The target is a DUF4265 domain-containing protein from Rhodanobacteraceae.

Target sequence: MPGLVKVFFSIQPDEDGYPDVGSESVWARPAGSPDTYTIDNIPFFARQAGLGDTVRAPLQDGVRWFDRVLVESPNSLFRVVCFDENSVDAVADALRSLGCVTEYFKARNLLAVSVPGGDVLEAAEAYLNRQEGAGVLDFEGAIYRE

Starting minibinder sequence: MKKKKSIDALREILFIQIRRAKEKGDEEIRKLLKEAVKLNDKEKKEEAIRIMKAFYAKDKEEAIRELRKLLKEQ

All structures and effects on binding described here are computed, and none has been tested experimentally.

## Mutant 1: position 8

With D to S at binder position 8, predicted binding gets worse. In the parent, the best design so far, D8 lies in helix 1 against target R108. Serine may lose a useful negative charge beside that arginine, but the mutant cannot be placed reliably enough to check.

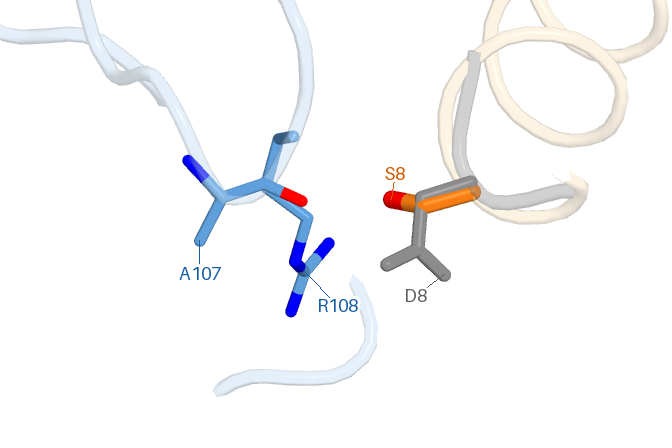
D to S at position 8, overlaid on the parent's pose near target A107 and R108, with the old side chain gray, the new orange and target residues blue. The close-ups each come from a single predicted structure, whose polar contacts are dashed; some don't hold up in repeat predictions, and the text doesn't count them.

## Mutant 2: positions 20 and 30

R to K at position 20 with R to A at position 30 is probably neutral for modelled binding. In helix 1, K20 keeps the salt bridge to target E132 and the hydrogen bond to the target F139 backbone, but loses target D138. In helix 2, A30 gives up salt bridges to target E15 and D16. These bridges seem dispensable in this parent, which stays.

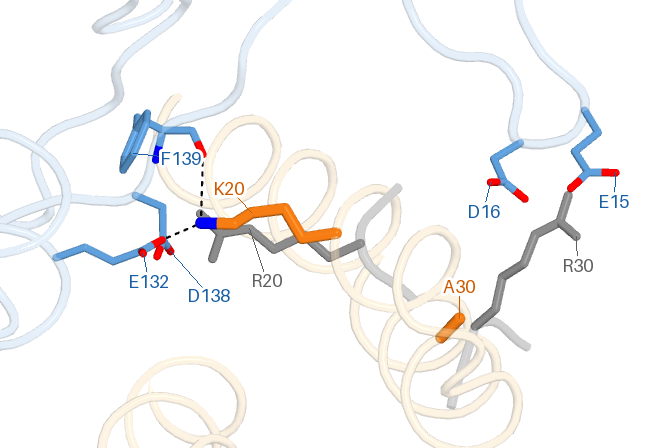
R to K at position 20 and R to A at position 30, with target E15, D16, E132, D138 and F139.

## Mutant 3: position 6

S to G at position 6 has essentially no predicted effect on binding. This loop serine only grazes target E85, and glycine has no lasting contact, so there is apparently little to lose. The parent is retained.

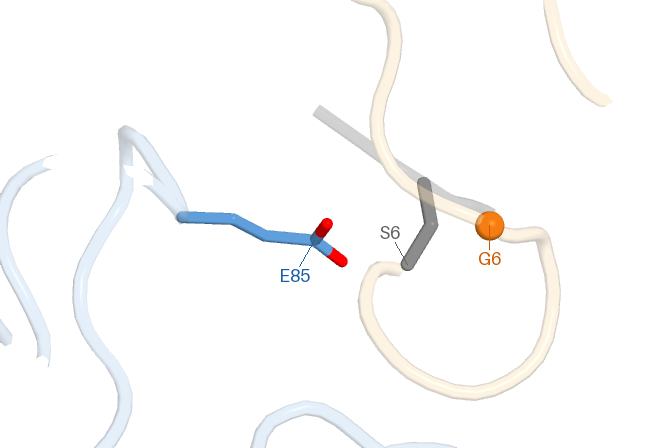
S to G at position 6, with target E85.

## Mutant 4: positions 5 and 15

The prediction places K to F at position 5 with F to L at position 15 level with the parent. Loop residue F5 adds target E85 and N109 to the existing contact with target F83, while L15 still rests on target Y18. Binder R20, however, loses its bonds to target D138 and F139. Gains and losses may cancel, and neither mutation is kept.

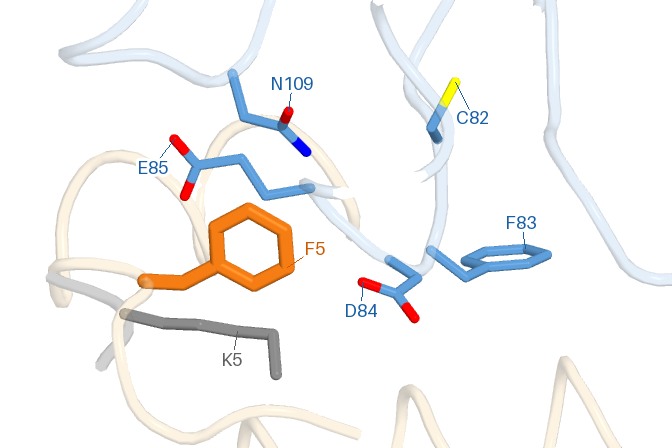
K to F at position 5 near target F83, E85 and N109, with the parent overlaid on the new pose.

## Mutant 5: positions 3 and 13

With K to F at position 3 and I to L at position 13, predicted binding stays about where it was. Loop position 3, previously unengaged, now meets target F83, and L13 preserves isoleucine's hydrophobic packing on target V81 and F83. The extra contact brings no evident benefit, so the parent stands.

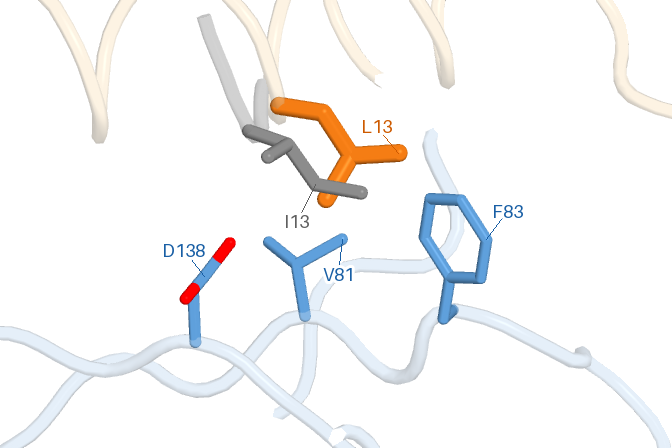
I to L at position 13, with target V81, F83 and D138.

## Mutant 6: positions 12 and 20

E to T at position 12 with R to K at position 20 is computed to be roughly neutral. Binder E12 hydrogen-bonds to target Y18 and forms a salt bridge with target R108. The shorter threonine instead bonds to that arginine's backbone and touches target L110, which may compensate. Binder K20 keeps its bridge to target E132. Neither mutation is adopted.

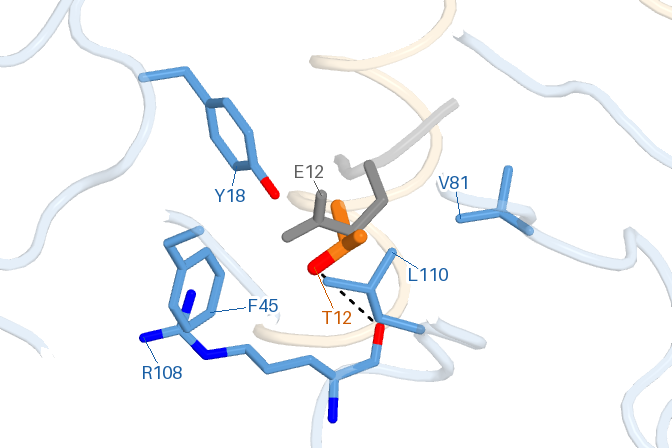
E to T at position 12, with target Y18, R108 and L110.

## Mutant 7: positions 12 and 30

E to A at position 12 with R to M at position 30 weakens predicted binding and is discarded. No reliable pose emerges, but neither new side chain can form the old salt bridges. Since the parent tolerated alanine at position 30 and threonine at 12 in other pairs, losing all side-chain hydrogen bonding at 12 is a plausible cause.

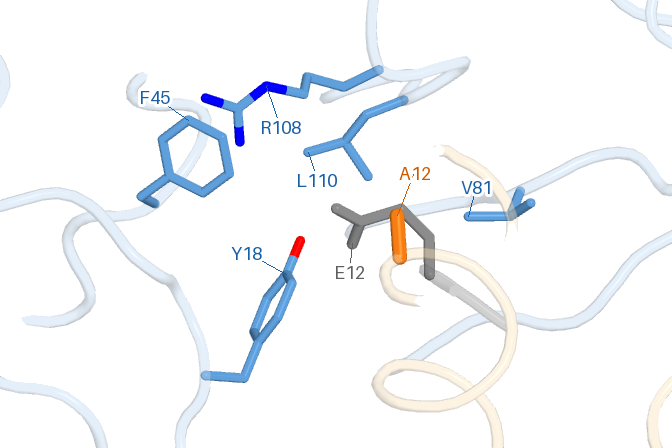
E to A at position 12, with target Y18, R108 and L110.

## Mutant 8: positions 18 and 30

Modelling puts I to Y at position 18 with R to K at position 30 below the parent, which stays. Binder I18 sits against target D16, which also pairs with binder R30. A bulky tyrosine might crowd this acidic loop, although the mutant's placement is uncertain and neither mutation is tested alone.

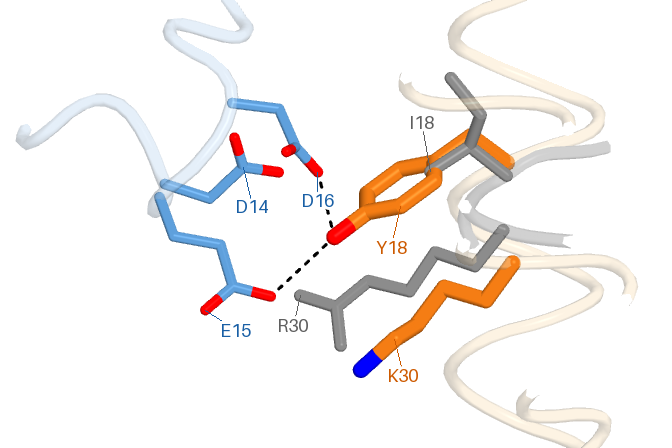
I to Y at position 18 and R to K at position 30, with target D14, E15 and D16.

## Mutant 9: positions 6 and 16

With S to N at position 6 and I to F at position 16, predicted binding gets much better. In helix 1, I16 touches target V81 and D138; F16 also reaches target R79, L110, F139 and E140. The larger ring probably covers this strand surface more fully. Meanwhile, binder N6 gains a hydrogen bond to the target A107 backbone. Either or both could be responsible, and both enter the new parent.

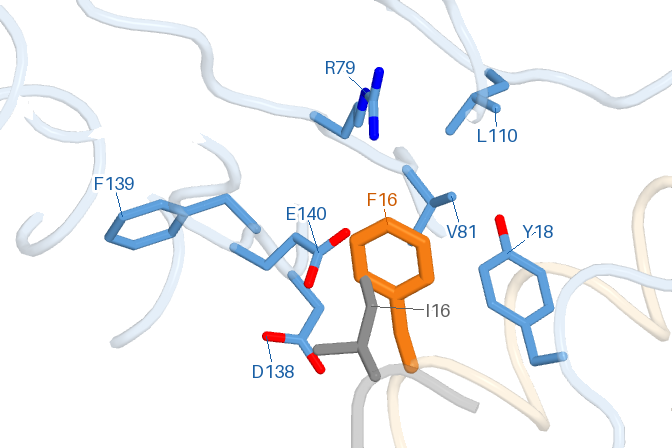
I to F at position 16, with target R79, V81, L110, D138, F139 and E140.

## Mutant 10: position 15

F to N at position 15 is expected to make a far worse binder and is dropped. The helix 1 phenylalanine lies against target G17 and Y18, whereas asparagine touches only the tyrosine. A small polar amide is probably a poor substitute for a broad nonpolar surface against this loop.

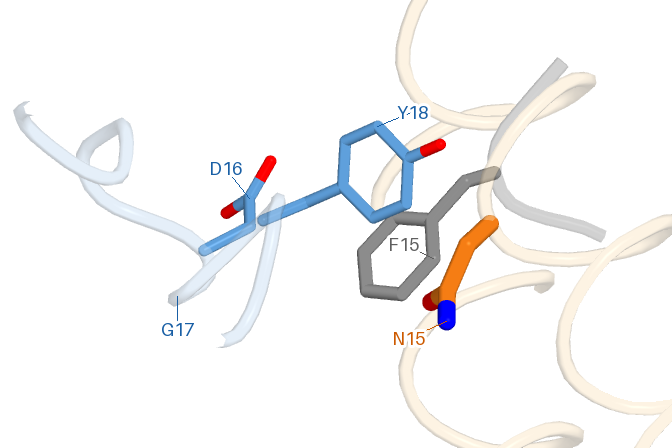
F to N at position 15, with target D16, G17 and Y18.

## Mutant 11: positions 19 and 53

R to D at position 19 with K to I at position 53 greatly weakens predicted binding, so the parent remains. Binder R19 forms a salt bridge with target E140, and K53 in helix 3 leans on target F83. Aspartate would plausibly turn attraction into repulsion, but there is no dependable pose, and position 53 may also contribute.

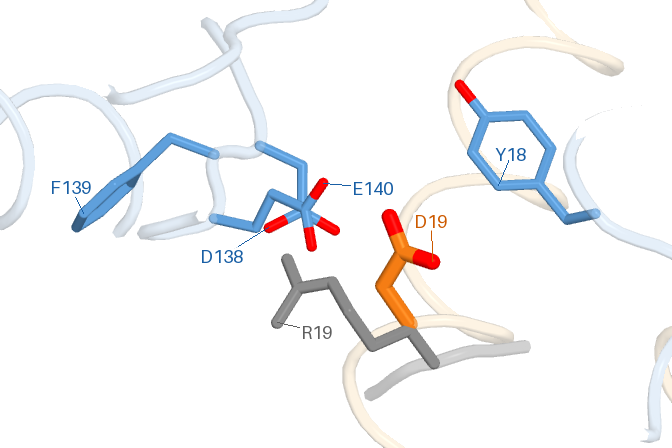
R to D at position 19, overlaid on the parent's pose near target Y18 and E140.

## Mutant 12: position 5

The prediction places K to F at position 5 above the parent. Lysine only brushes target F83, while phenylalanine packs against target F83, D84, E85 and N109, probably seating the binder's loop more firmly. The same mutation showed no net gain in mutant 4, where it had a companion mutation and a different parent. This time it is carried forward.

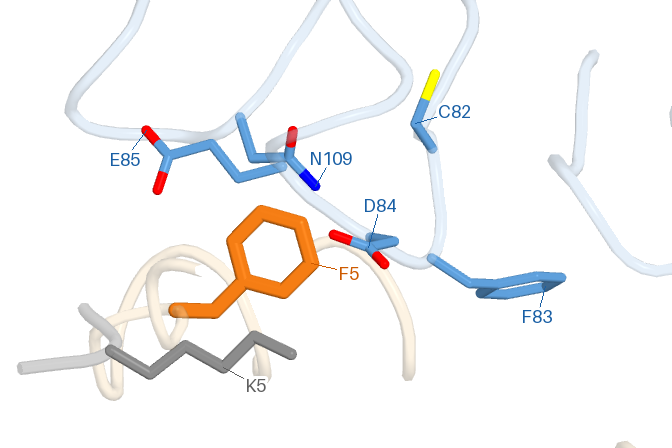
K to F at position 5, with target F83, D84, E85 and N109.

## Mutant 13: positions 20 and 30

When R to K at position 20 and R to A at position 30 are made in this parent, predicted binding gets worse. As in mutant 2, salt bridges to target D138, E15 and D16 disappear. The contacts do not explain why the cost appears only now, but a neutral result evidently need not transfer between parents. Both arginines stay.

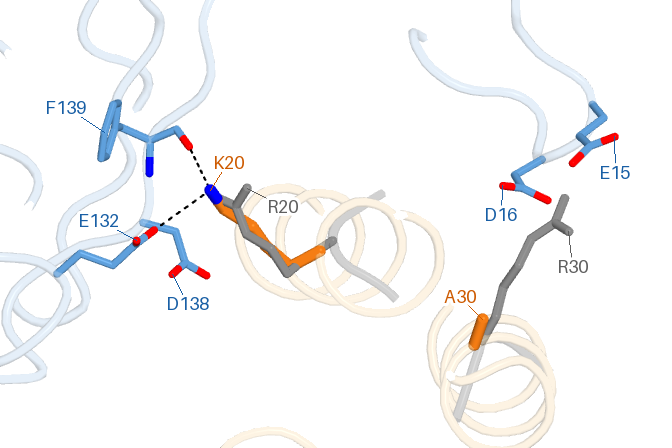
R to K at position 20 and R to A at position 30, with target E15, D16, E132, D138 and F139.

## Mutant 14: positions 5 and 9

F to L at position 5 with A to G at position 9 is expected to make a better binder. Leucine keeps target E85 and N109 but releases target F83 and D84. In helix 1, alanine's packing on target N109 gives way to glycine's light contact with target A107, R108 and N109.

Elsewhere, binder K2, K3 and E12 gain packing on target D84, E85 and V81, respectively. Smaller side chains may let this end of the binder settle differently. The pair passes into the new parent.

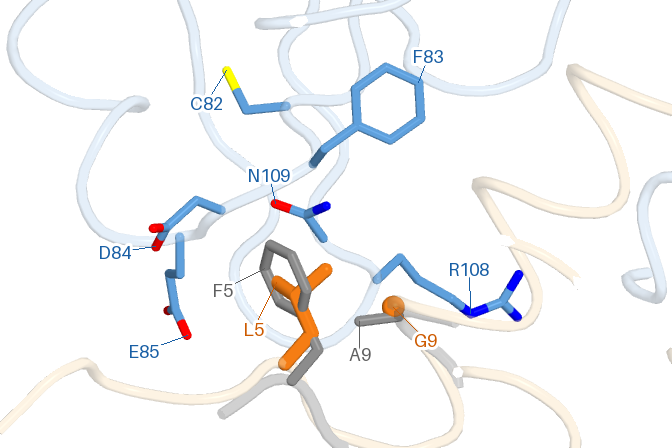
F to L at position 5 and A to G at position 9, with target F83, D84, E85, R108 and N109.

## Mutant 15: positions 8 and 56

D to E at position 8 with Y to Q at position 56 weakens predicted binding and is not kept. Binder E8, like D8, only skims target R108. In helix 3, Q56 gains contact with target F83 and a hydrogen bond to the target G135 backbone. The binder's opening loop trades packing on target D84 and E85 for backbone hydrogen bonds, possibly an unfavorable exchange.

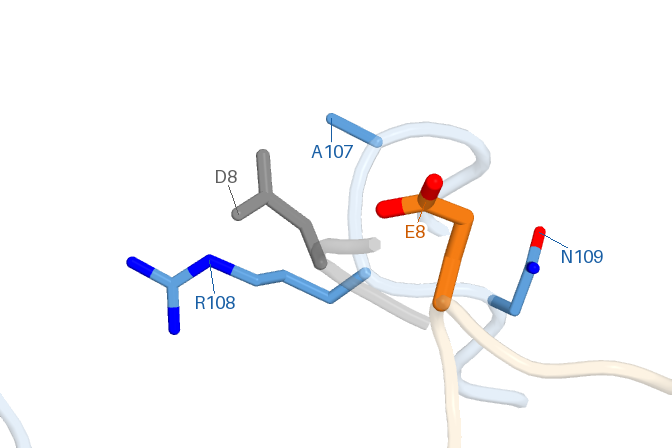
D to E at position 8, with target A107, R108 and N109.

## Mutant 16: positions 8 and 13

Modelling puts D to E at position 8 with I to T at position 13 far below the parent. Position 8 keeps its faint contacts, but T13 loses target V81 while retaining target F83. Binder E12 also loses target V81. A smaller, polar residue on this hydrophobic patch is the likely problem, although E8 appears in mutant 15 too and may share the blame.

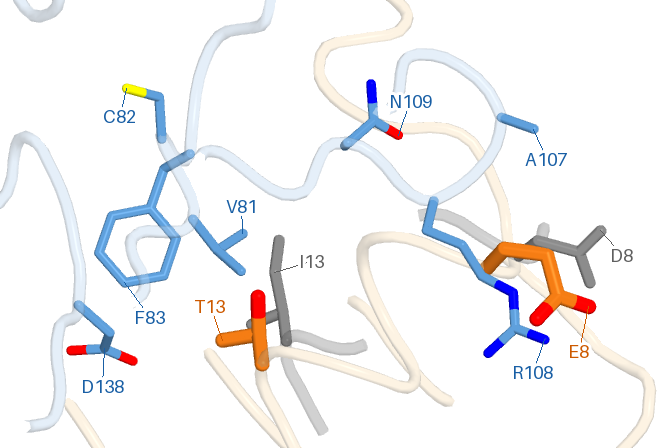
D to E at position 8 and I to T at position 13, with target V81, F83, A107 and R108.

## What the predictions favor

The best design is mutant 14, predicted to bind far better than the starting design. It carries L5, N6, G9 and F16.

Final sequence: MKKKLNIDGLREILFFQIRRAKEKGDEEIRKLLKEAVKLNDKEKKEEAIRIMKAFYAKDKEEAIRELRKLLKEQ

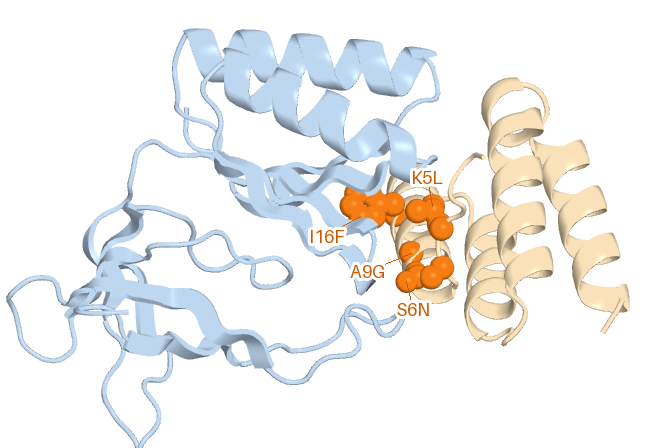
The final complex, with the target pale blue, the binder pale orange and side chains that differ from the start as orange spheres.

The predictions favor a hydrophobic center on binder helix 1: phenylalanine at 16 across the target's strands, isoleucine or leucine at 13 on target V81 and F83, and phenylalanine or perhaps leucine at 15 on target Y18. Near the binder's N terminus, they favor a hydrophobic residue at 5, best as leucine paired with G9, and a hydrogen-bonding asparagine at 6, whose benefit is never separated from that of F16.

Around this center, they favor complementary charges: binder E12 for target R108, R19 for target E140, R20 for target E132 and D138, and R30 for target E15 and D16. They argue against a small polar residue at 15 and against replacing D8. With less certainty, because these mutations come in pairs, they also discourage a polar residue at 13, an acid at 19, alanine at 12 and a bulky ring at 18.